# Tuning a minibinder against a bacterial DUF1330 protein

The target is a DUF1330 domain-containing protein from bacteria.

Target sequence: MNGLLSMTETKKGYLIILFQSINNMEKFEAYRQLAAPVLENCGARFLTRGMPEKTYEHGQSERVVLLEFDSVAAAISLYESPAYQESLKALGDGAVRDVRIVAGY

Starting binder: GLTPEEIAGIYEVARILERAAREVPEPVGRRLRRALRRVRRLLREGAENEEAAKEILKRARRVVYTLQRHGVKFSPEDKRLIMEQLFR

Predicted structure:
Amino acid sequence: MNGLLSMTETKKGYLIILFQSINNMEKFEAYRQLAAPVLENCGARFLTRGMPEKTYEHGQSERVVLLEFDSVAAAISLYESPAYQESLKALGDGAVRDVRIVAGY
Amino acid sequence: GLTPEEIAGIYEVARILERAAREVPEPVGRRLRRALRRVRRLLREGAENEEAAKEILKRARRVVYTLQRHGVKFSPEDKRLIMEQLFR
Repeated sequence: MNGLLSMTETKKGYLIILFQSINNMEKFEAYRQLAAPVLENCGARFLTRGMPEKTYEHGQSERVVLLEFDSVAAAISLYESPAYQESLKALGDGAVRDVRIVAGY
Repeated sequence: GLTPEEIAGIYEVARILERAAREVPEPVGRRLRRALRRVRRLLREGAENEEAAKEILKRARRVVYTLQRHGVKFSPEDKRLIMEQLFR
């Protein structure tokens, strides 16, 4: 099986966080302090974290975070974990986000 | 520590926050300007170690929070720079 790795399952999972607004930067920072260790220690890879260089159509000029996981299940598990959910409580109504998890090829 | 580019960016943010502080009534306005003078002083002394860098960012962020509590709104351009420099 090791020699046949390409056939089966290296589909990654992607957690896509599109901020639509950040209206309370103090709550956003509280979220960051709680979420950073969770995201950094969950095995995911940050592919981007920052402000858009360009926006089109309905694109918002707001923070984007893209995380790559070994699987969709891992991404879901991270989002639903008690520690990450605690960070979302700290965020509260301080931001509006569009959050999606999708499979890679 | 902070790179030269990061230091320059924080100076730009400080200028934005100083302009915004003028819109906040005393005594809070005076407190904000004093806090920003301290941020500038720390930047001049160098932010070569992690603790100095953390202190600079922490102090600058606190100014942002106070400005927001007092109703200051930032333009999209200013908000972008604040987010890029203080909230990476």

Every structure here is generated by a model, and every effect on binding is predicted from those structures rather than measured.

## Candidate 1: Y65E

With the starting binder as the reference, what happens when Tyr65 in its third helix becomes glutamate?

Prediction: Binding is expected to weaken. The tyrosine lies against the target's Met25, Glu26 and Glu29. Glutamate loses the Glu29 contact and brings a negative charge close to Glu26, so both the missing ring and repulsion may contribute.

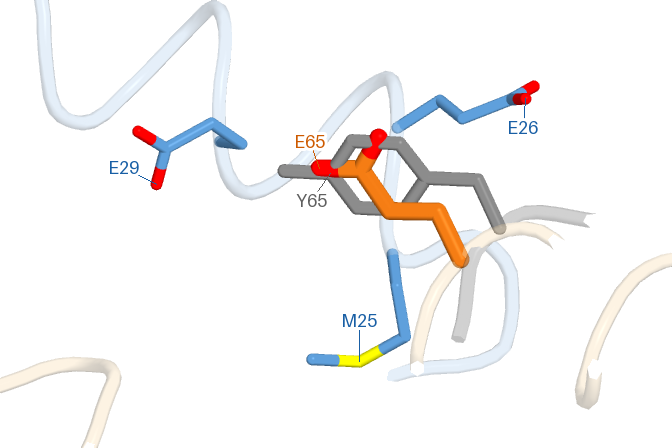
Y65E beside target Met25, Glu26 and Glu29, with the old side chain gray, the new one orange and target residues blue. The close-ups each come from a single predicted structure, whose polar contacts are dashed; some don't hold up in repeat predictions, and the text doesn't count them.

## Candidate 2: R80N

How does asparagine fare in place of Arg80, in the binder's fourth helix?

Prediction: It comes out behind. Arginine touches target Met51, hydrogen-bonds to the Pro52 backbone and forms a salt bridge with Glu53. The shorter, neutral asparagine keeps Met51 and finds a hydrogen bond to target Ser61, apparently too little compensation.

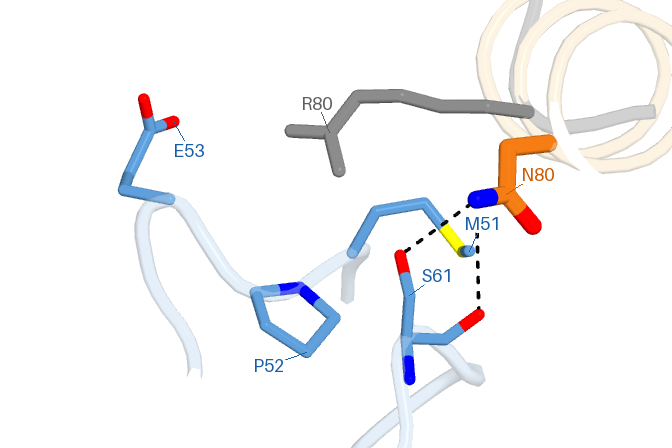
R80N with target Met51, Pro52, Glu53 and Ser61.

## Candidate 3: F87I

What if Phe87, in the binder's terminal loop, becomes isoleucine?

Prediction: Modelled binding is greatly reduced. The ring rests against target Met25, Phe28 and Glu29, whereas isoleucine contacts Phe28 and Arg32. Binder residues 87 and 88 also lose their backbone hydrogen bonds to target Arg63, suggesting that the ring both covers this patch and positions the loop.

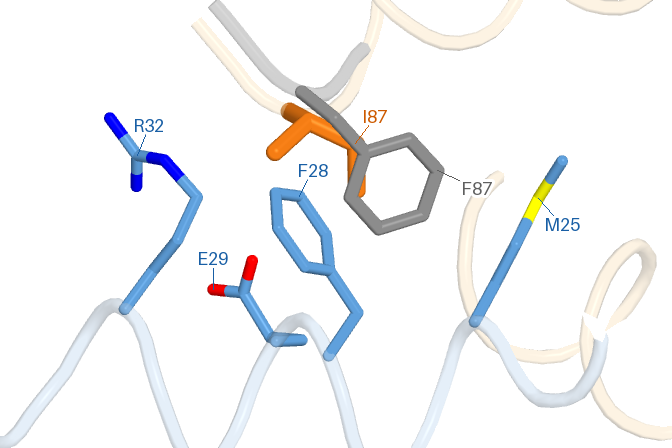
F87I among target Met25, Phe28, Glu29 and Arg32.

## Candidate 4: K79I

What does swapping Lys79 for isoleucine do in the binder's fourth helix?

Prediction: The mutation is expected to hurt. Isoleucine preserves contact with target Met25, but its hydrocarbon side chain cannot reproduce lysine's salt bridge to Glu62 or hydrogen bond to the Ile22 backbone. This position seems to need a polar tip.

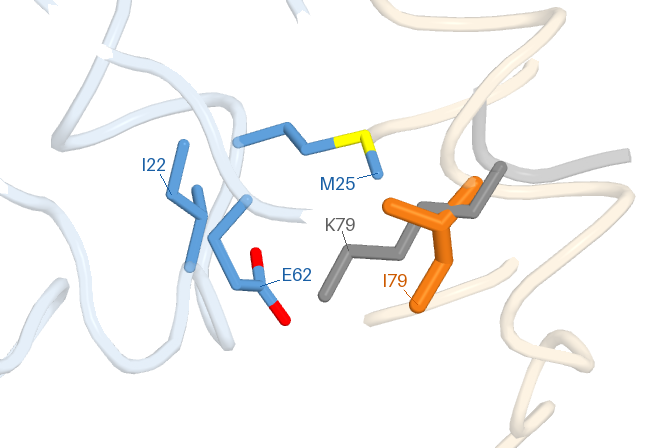
K79I near target Ile22, Met25 and Glu62.

## Candidate 5: R69Y

How does the binder respond to tyrosine in place of Arg69, in its third helix?

Prediction: Computed binding is essentially unchanged. The salt bridge to target Glu26 disappears, and tyrosine finds no lasting partner. The bridge may be dispensable, or shifts elsewhere, such as binder Met83 reaching target Met51, may offset its loss. Arg69 stays.

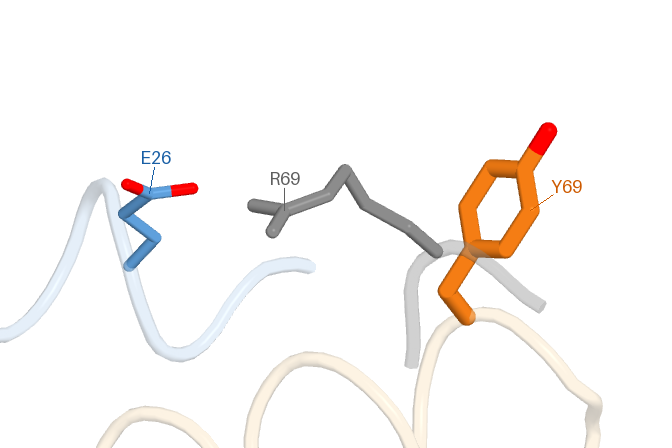
R69Y alongside target Glu26.

## Candidate 6: R61F

What follows when Arg61, in the binder's third helix, becomes phenylalanine?

Prediction: This candidate comes out far behind. Phenylalanine still touches target Glu29 but cannot form arginine's salt bridge to it, and binder Arg69 loses its bridge to target Glu26. Removing a positive charge near the target's Arg32 evidently does not repay these losses.

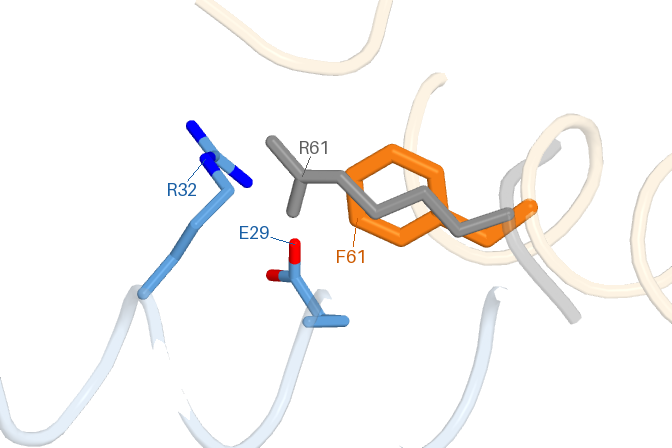
R61F with target Glu29 and Arg32.

## Candidate 7: R88P

What is the effect of ending the binder's terminal loop with proline instead of Arg88?

Prediction: The candidate is expected to bind more tightly. Residue 88 keeps its backbone hydrogen bond to target Arg63 and adds one to Arg32, while binder Gln68 gains contacts along target Ile22 to Asn24. Proline may steady the loop, and it removes a positive side chain near these target arginines. This candidate becomes the reference.

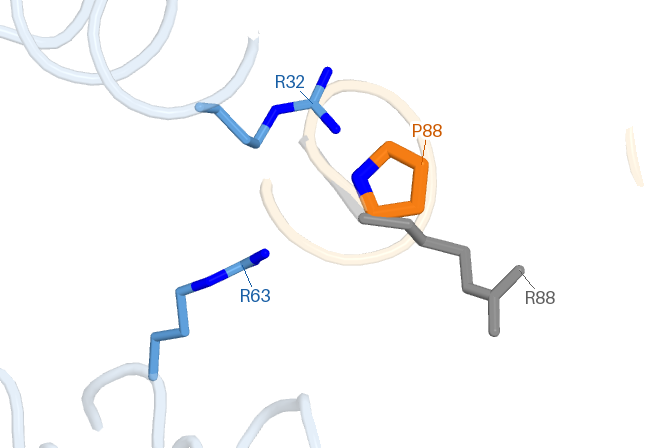
R88P beside target Arg32 and Arg63.

## Candidate 8: E84D

Does shortening Glu84 to aspartate matter in the binder's fourth helix?

Prediction: The candidate comes out about level. Glu84 touches target Met51 in the starting binder but has no persistent contact in the current reference, and aspartate only grazes Met51. With the charge preserved, little changes, and Glu84 is retained.

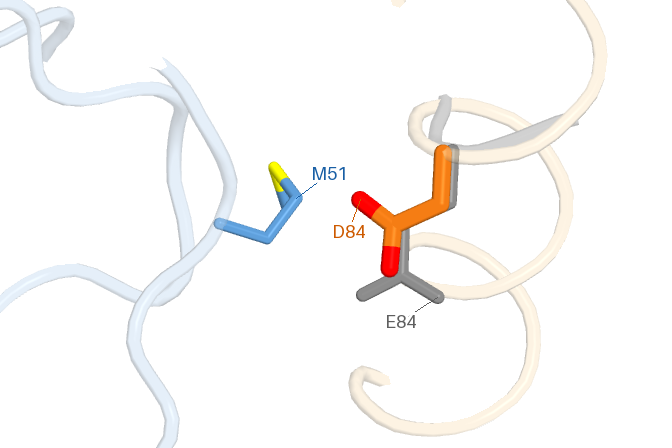
E84D next to target Met51.

## Candidate 9: L86I

What happens when Leu86, late in the binder's fourth helix, becomes its isomer isoleucine?

Prediction: Modelled binding is reduced. Leucine merely brushes target Arg32 and isoleucine has no stable contact, so the contacts explain little. Isoleucine branches closer to the backbone and may suit the helix less well.

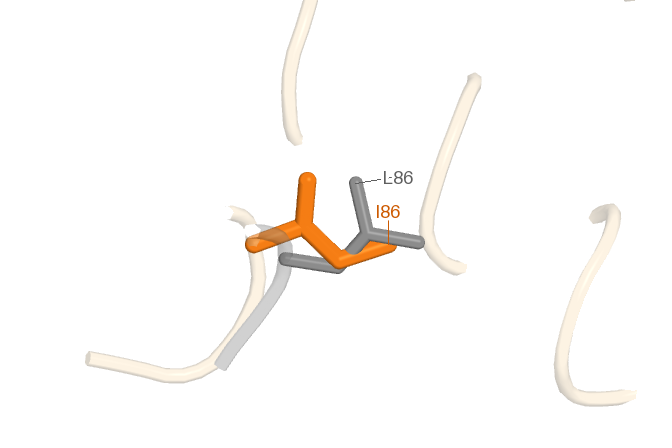
L86I, with no target residue close enough to be drawn.

## Candidate 10: E84P

How does proline compare with Glu84 in that same binder helix?

Prediction: It falls behind the reference. Proline gains contact with target Met51, but binder Gln68 loses contacts along target Ile22 to Asn24. Since aspartate is tolerated here, a plausible cause is helix distortion by proline, which lacks a backbone amide hydrogen.

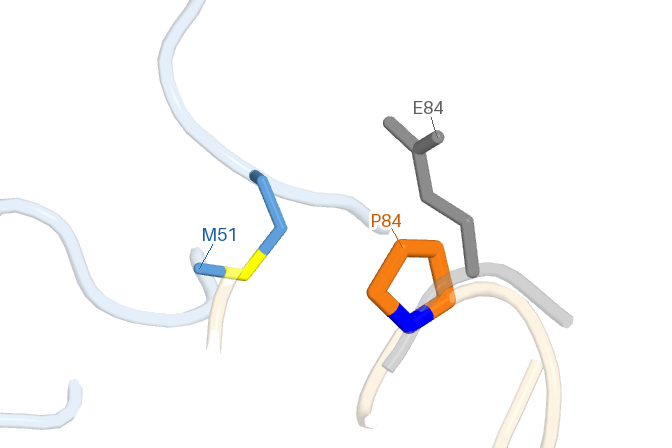
E84P with target Met51.

## Candidate 11: Q68Y

What if tyrosine replaces Gln68 in the binder's third helix?

Prediction: Binding is expected to stay about the same. Glutamine hydrogen-bonds to the target backbone at Ile22, Asn23 and Met25. Tyrosine gives up those bonds but still leans on Met25, and binder Tyr65 and Pro76 gain contacts with target Glu29 and Ser61, respectively. The hydrogen bonds appear replaceable, though the reference keeps Gln68.

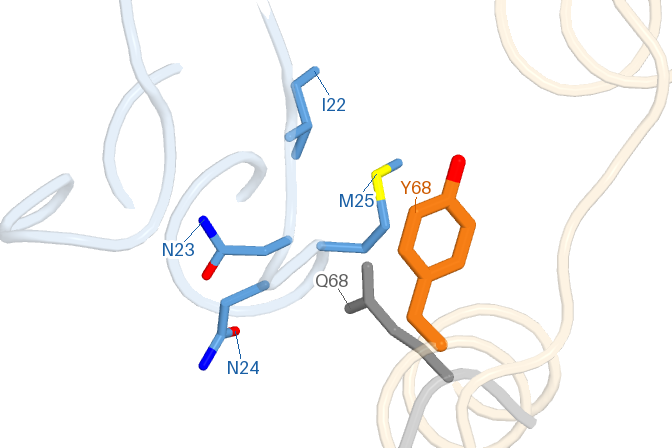
Q68Y along target Ile22, Asn23, Asn24 and Met25.

## Candidate 12: K79Y

Back in the binder's fourth helix, how does tyrosine do in place of Lys79?

Prediction: It comes out ahead. In the reference, lysine touches target Met51 and forms a salt bridge with Glu62. Tyrosine lies against both and hydrogen-bonds to Glu62, so it seems to add contact surface while keeping a polar link. K79Y joins R88P in the reference.

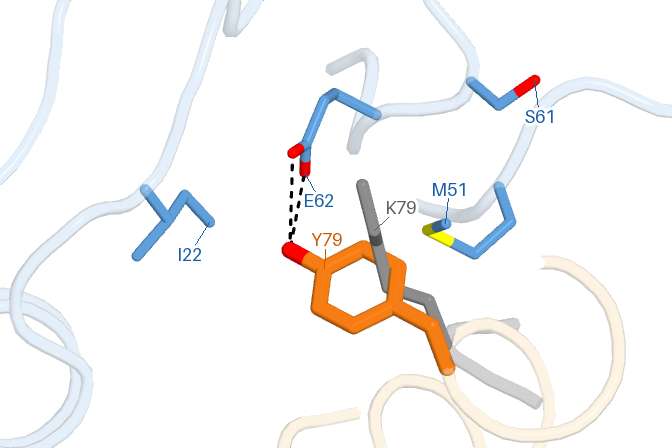
K79Y among target Ile22, Met51, Ser61 and Glu62.

## Candidate 13: R61A

What does trimming the binder's Arg61 to alanine do?

Prediction: The candidate is expected to bind more weakly. Alanine suits a helix but loses all steady contact with the target, including the salt bridge to Glu29. Both a small and a bulky replacement fall behind, which points to the charge pair as the useful feature.

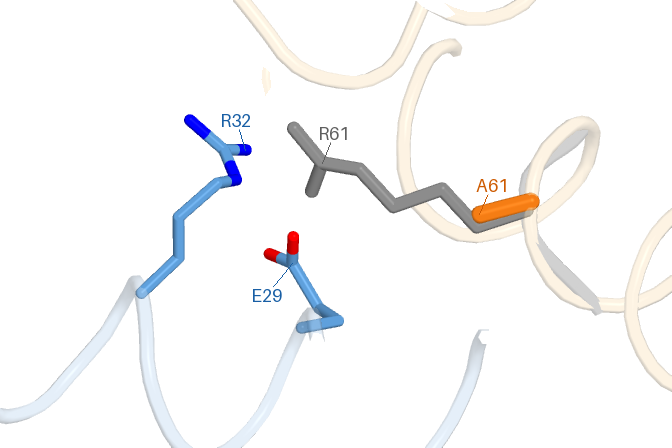
R61A near target Glu29 and Arg32.

## Candidate 14: Y65R

How does a positive charge fare at binder position 65, with arginine replacing tyrosine?

Prediction: Computed binding drops sharply. Arginine touches target Met25 and Glu26, as tyrosine does, but forms no salt bridge. Binder Gln68 loses its hydrogen bond to target Asn23, and binder Met83 leaves target Met25. With either charge doing worse here, the aromatic ring is probably what matters.

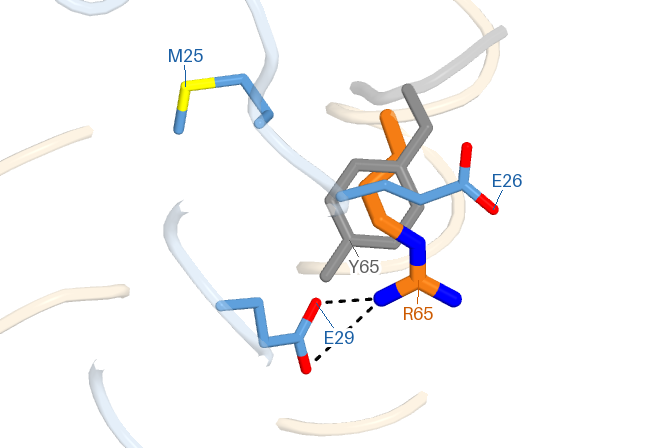
Y65R beside target Met25, Glu26 and Glu29.

## Candidate 15: Y79I

What happens when isoleucine returns to binder position 79, this time replacing tyrosine?

Prediction: The mutation is expected to hurt badly. Isoleucine touches target Met25 instead of Met51 and Glu62, and the Glu62 hydrogen bond goes. Binder Arg80 also loses its salt bridge to target Glu53. New hydrophobic contacts elsewhere do not compensate, reinforcing the inference that position 79 should engage Glu62.

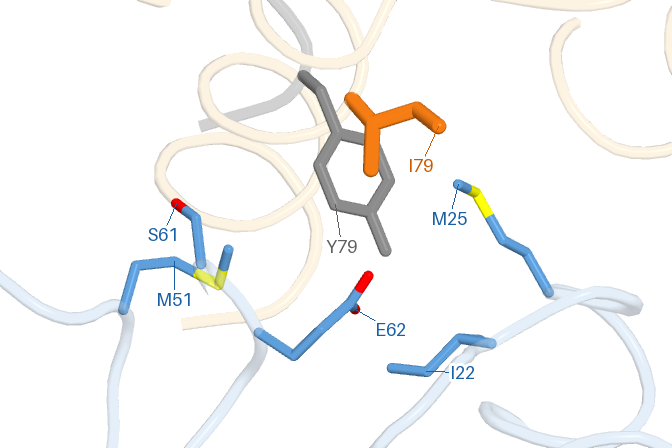
Y79I with target Ile22, Met25, Met51, Ser61 and Glu62.

## Candidate 16: F87Y

Does adding a hydroxyl to Phe87 in the binder's loop make a difference?

Prediction: Modelled binding hardly moves. Tyrosine retains contact with target Met25, Phe28 and Arg32, plus the backbone hydrogen bond to Arg63, though it lets go of Glu29. Set against isoleucine, this suggests that the ring is the important feature. Phe87 remains.

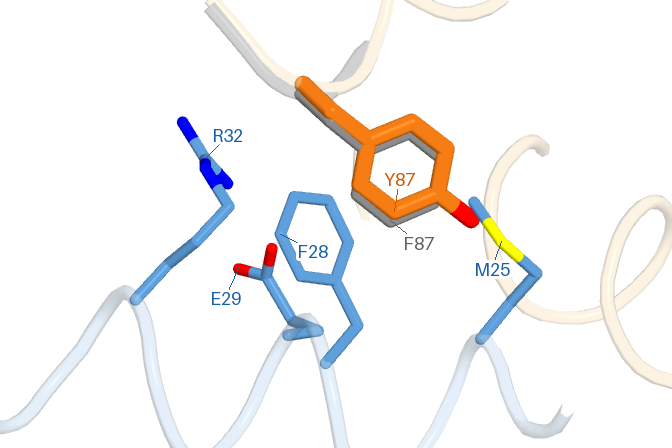
F87Y amid target Met25, Phe28, Glu29 and Arg32.

## Candidate 17: Q68V

How does valine compare with Gln68 in the binder's third helix?

Prediction: It comes out far behind. Valine loses the hydrogen bonds to the target backbone at Asn23 and Met25 and scarcely reaches Met25, which also parts from binder Val64 and Met83. Because tyrosine is tolerated without those bonds, short reach or valine's poor fit to helices is the likelier cause.

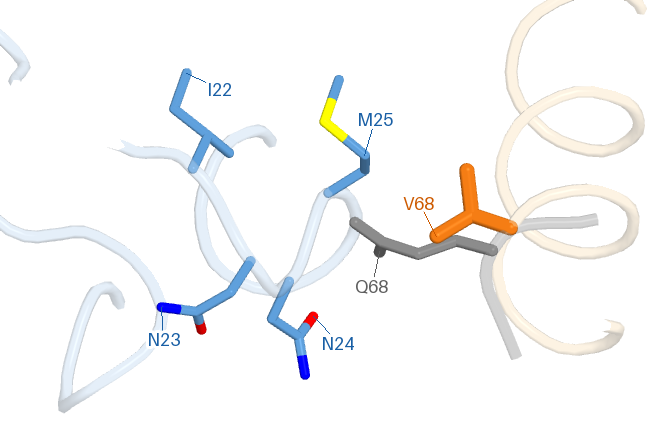
Q68V near target Ile22, Asn23, Asn24 and Met25.

## The resulting design

The best design is K79Y+R88P, which is predicted to bind more tightly than the starting binder and has a confidently modelled interface.

Final binder: GLTPEEIAGIYEVARILERAAREVPEPVGRRLRRALRRVRRLLREGAENEEAAKEILKRARRVVYTLQRHGVKFSPEDYRLIMEQLFP

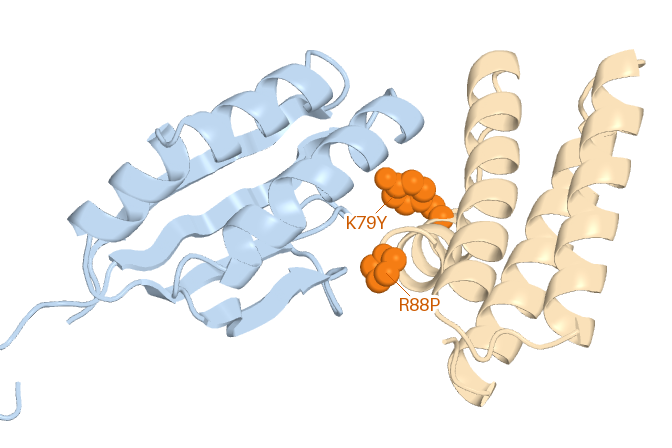
The whole final complex, with the target pale blue, the binder pale orange and the K79Y+R88P side chains as orange spheres.

## What this target wants from a binder

The predictions favor covering the target's Met25, Phe28 and Met51. Binder Val64 and Met83 contribute to that cover, although neither is mutated here. Aromatic rings appear especially valuable: tyrosine at binder position 65, and phenylalanine or tyrosine at 87. Position 68 does best with a side chain long enough to reach target Met25, such as glutamine or tyrosine.

Around this patch, they favor partners for the target's acidic residues: binder Arg61 for Glu29, Arg80 for Glu53, and a polar tip at 79 for Glu62, with tyrosine ahead of lysine. At binder position 88, beside target Arg32 and Arg63, proline is preferred to arginine. Tyrosine at 69 and aspartate at 84 are tolerated.

The predictions argue against either charge at binder position 65, removing the arginine at 61 or 80, and proline at helical position 84. They also disfavor side chains that branch next to the backbone wherever these are tried: valine at 68 and isoleucine at 79, 86 and 87.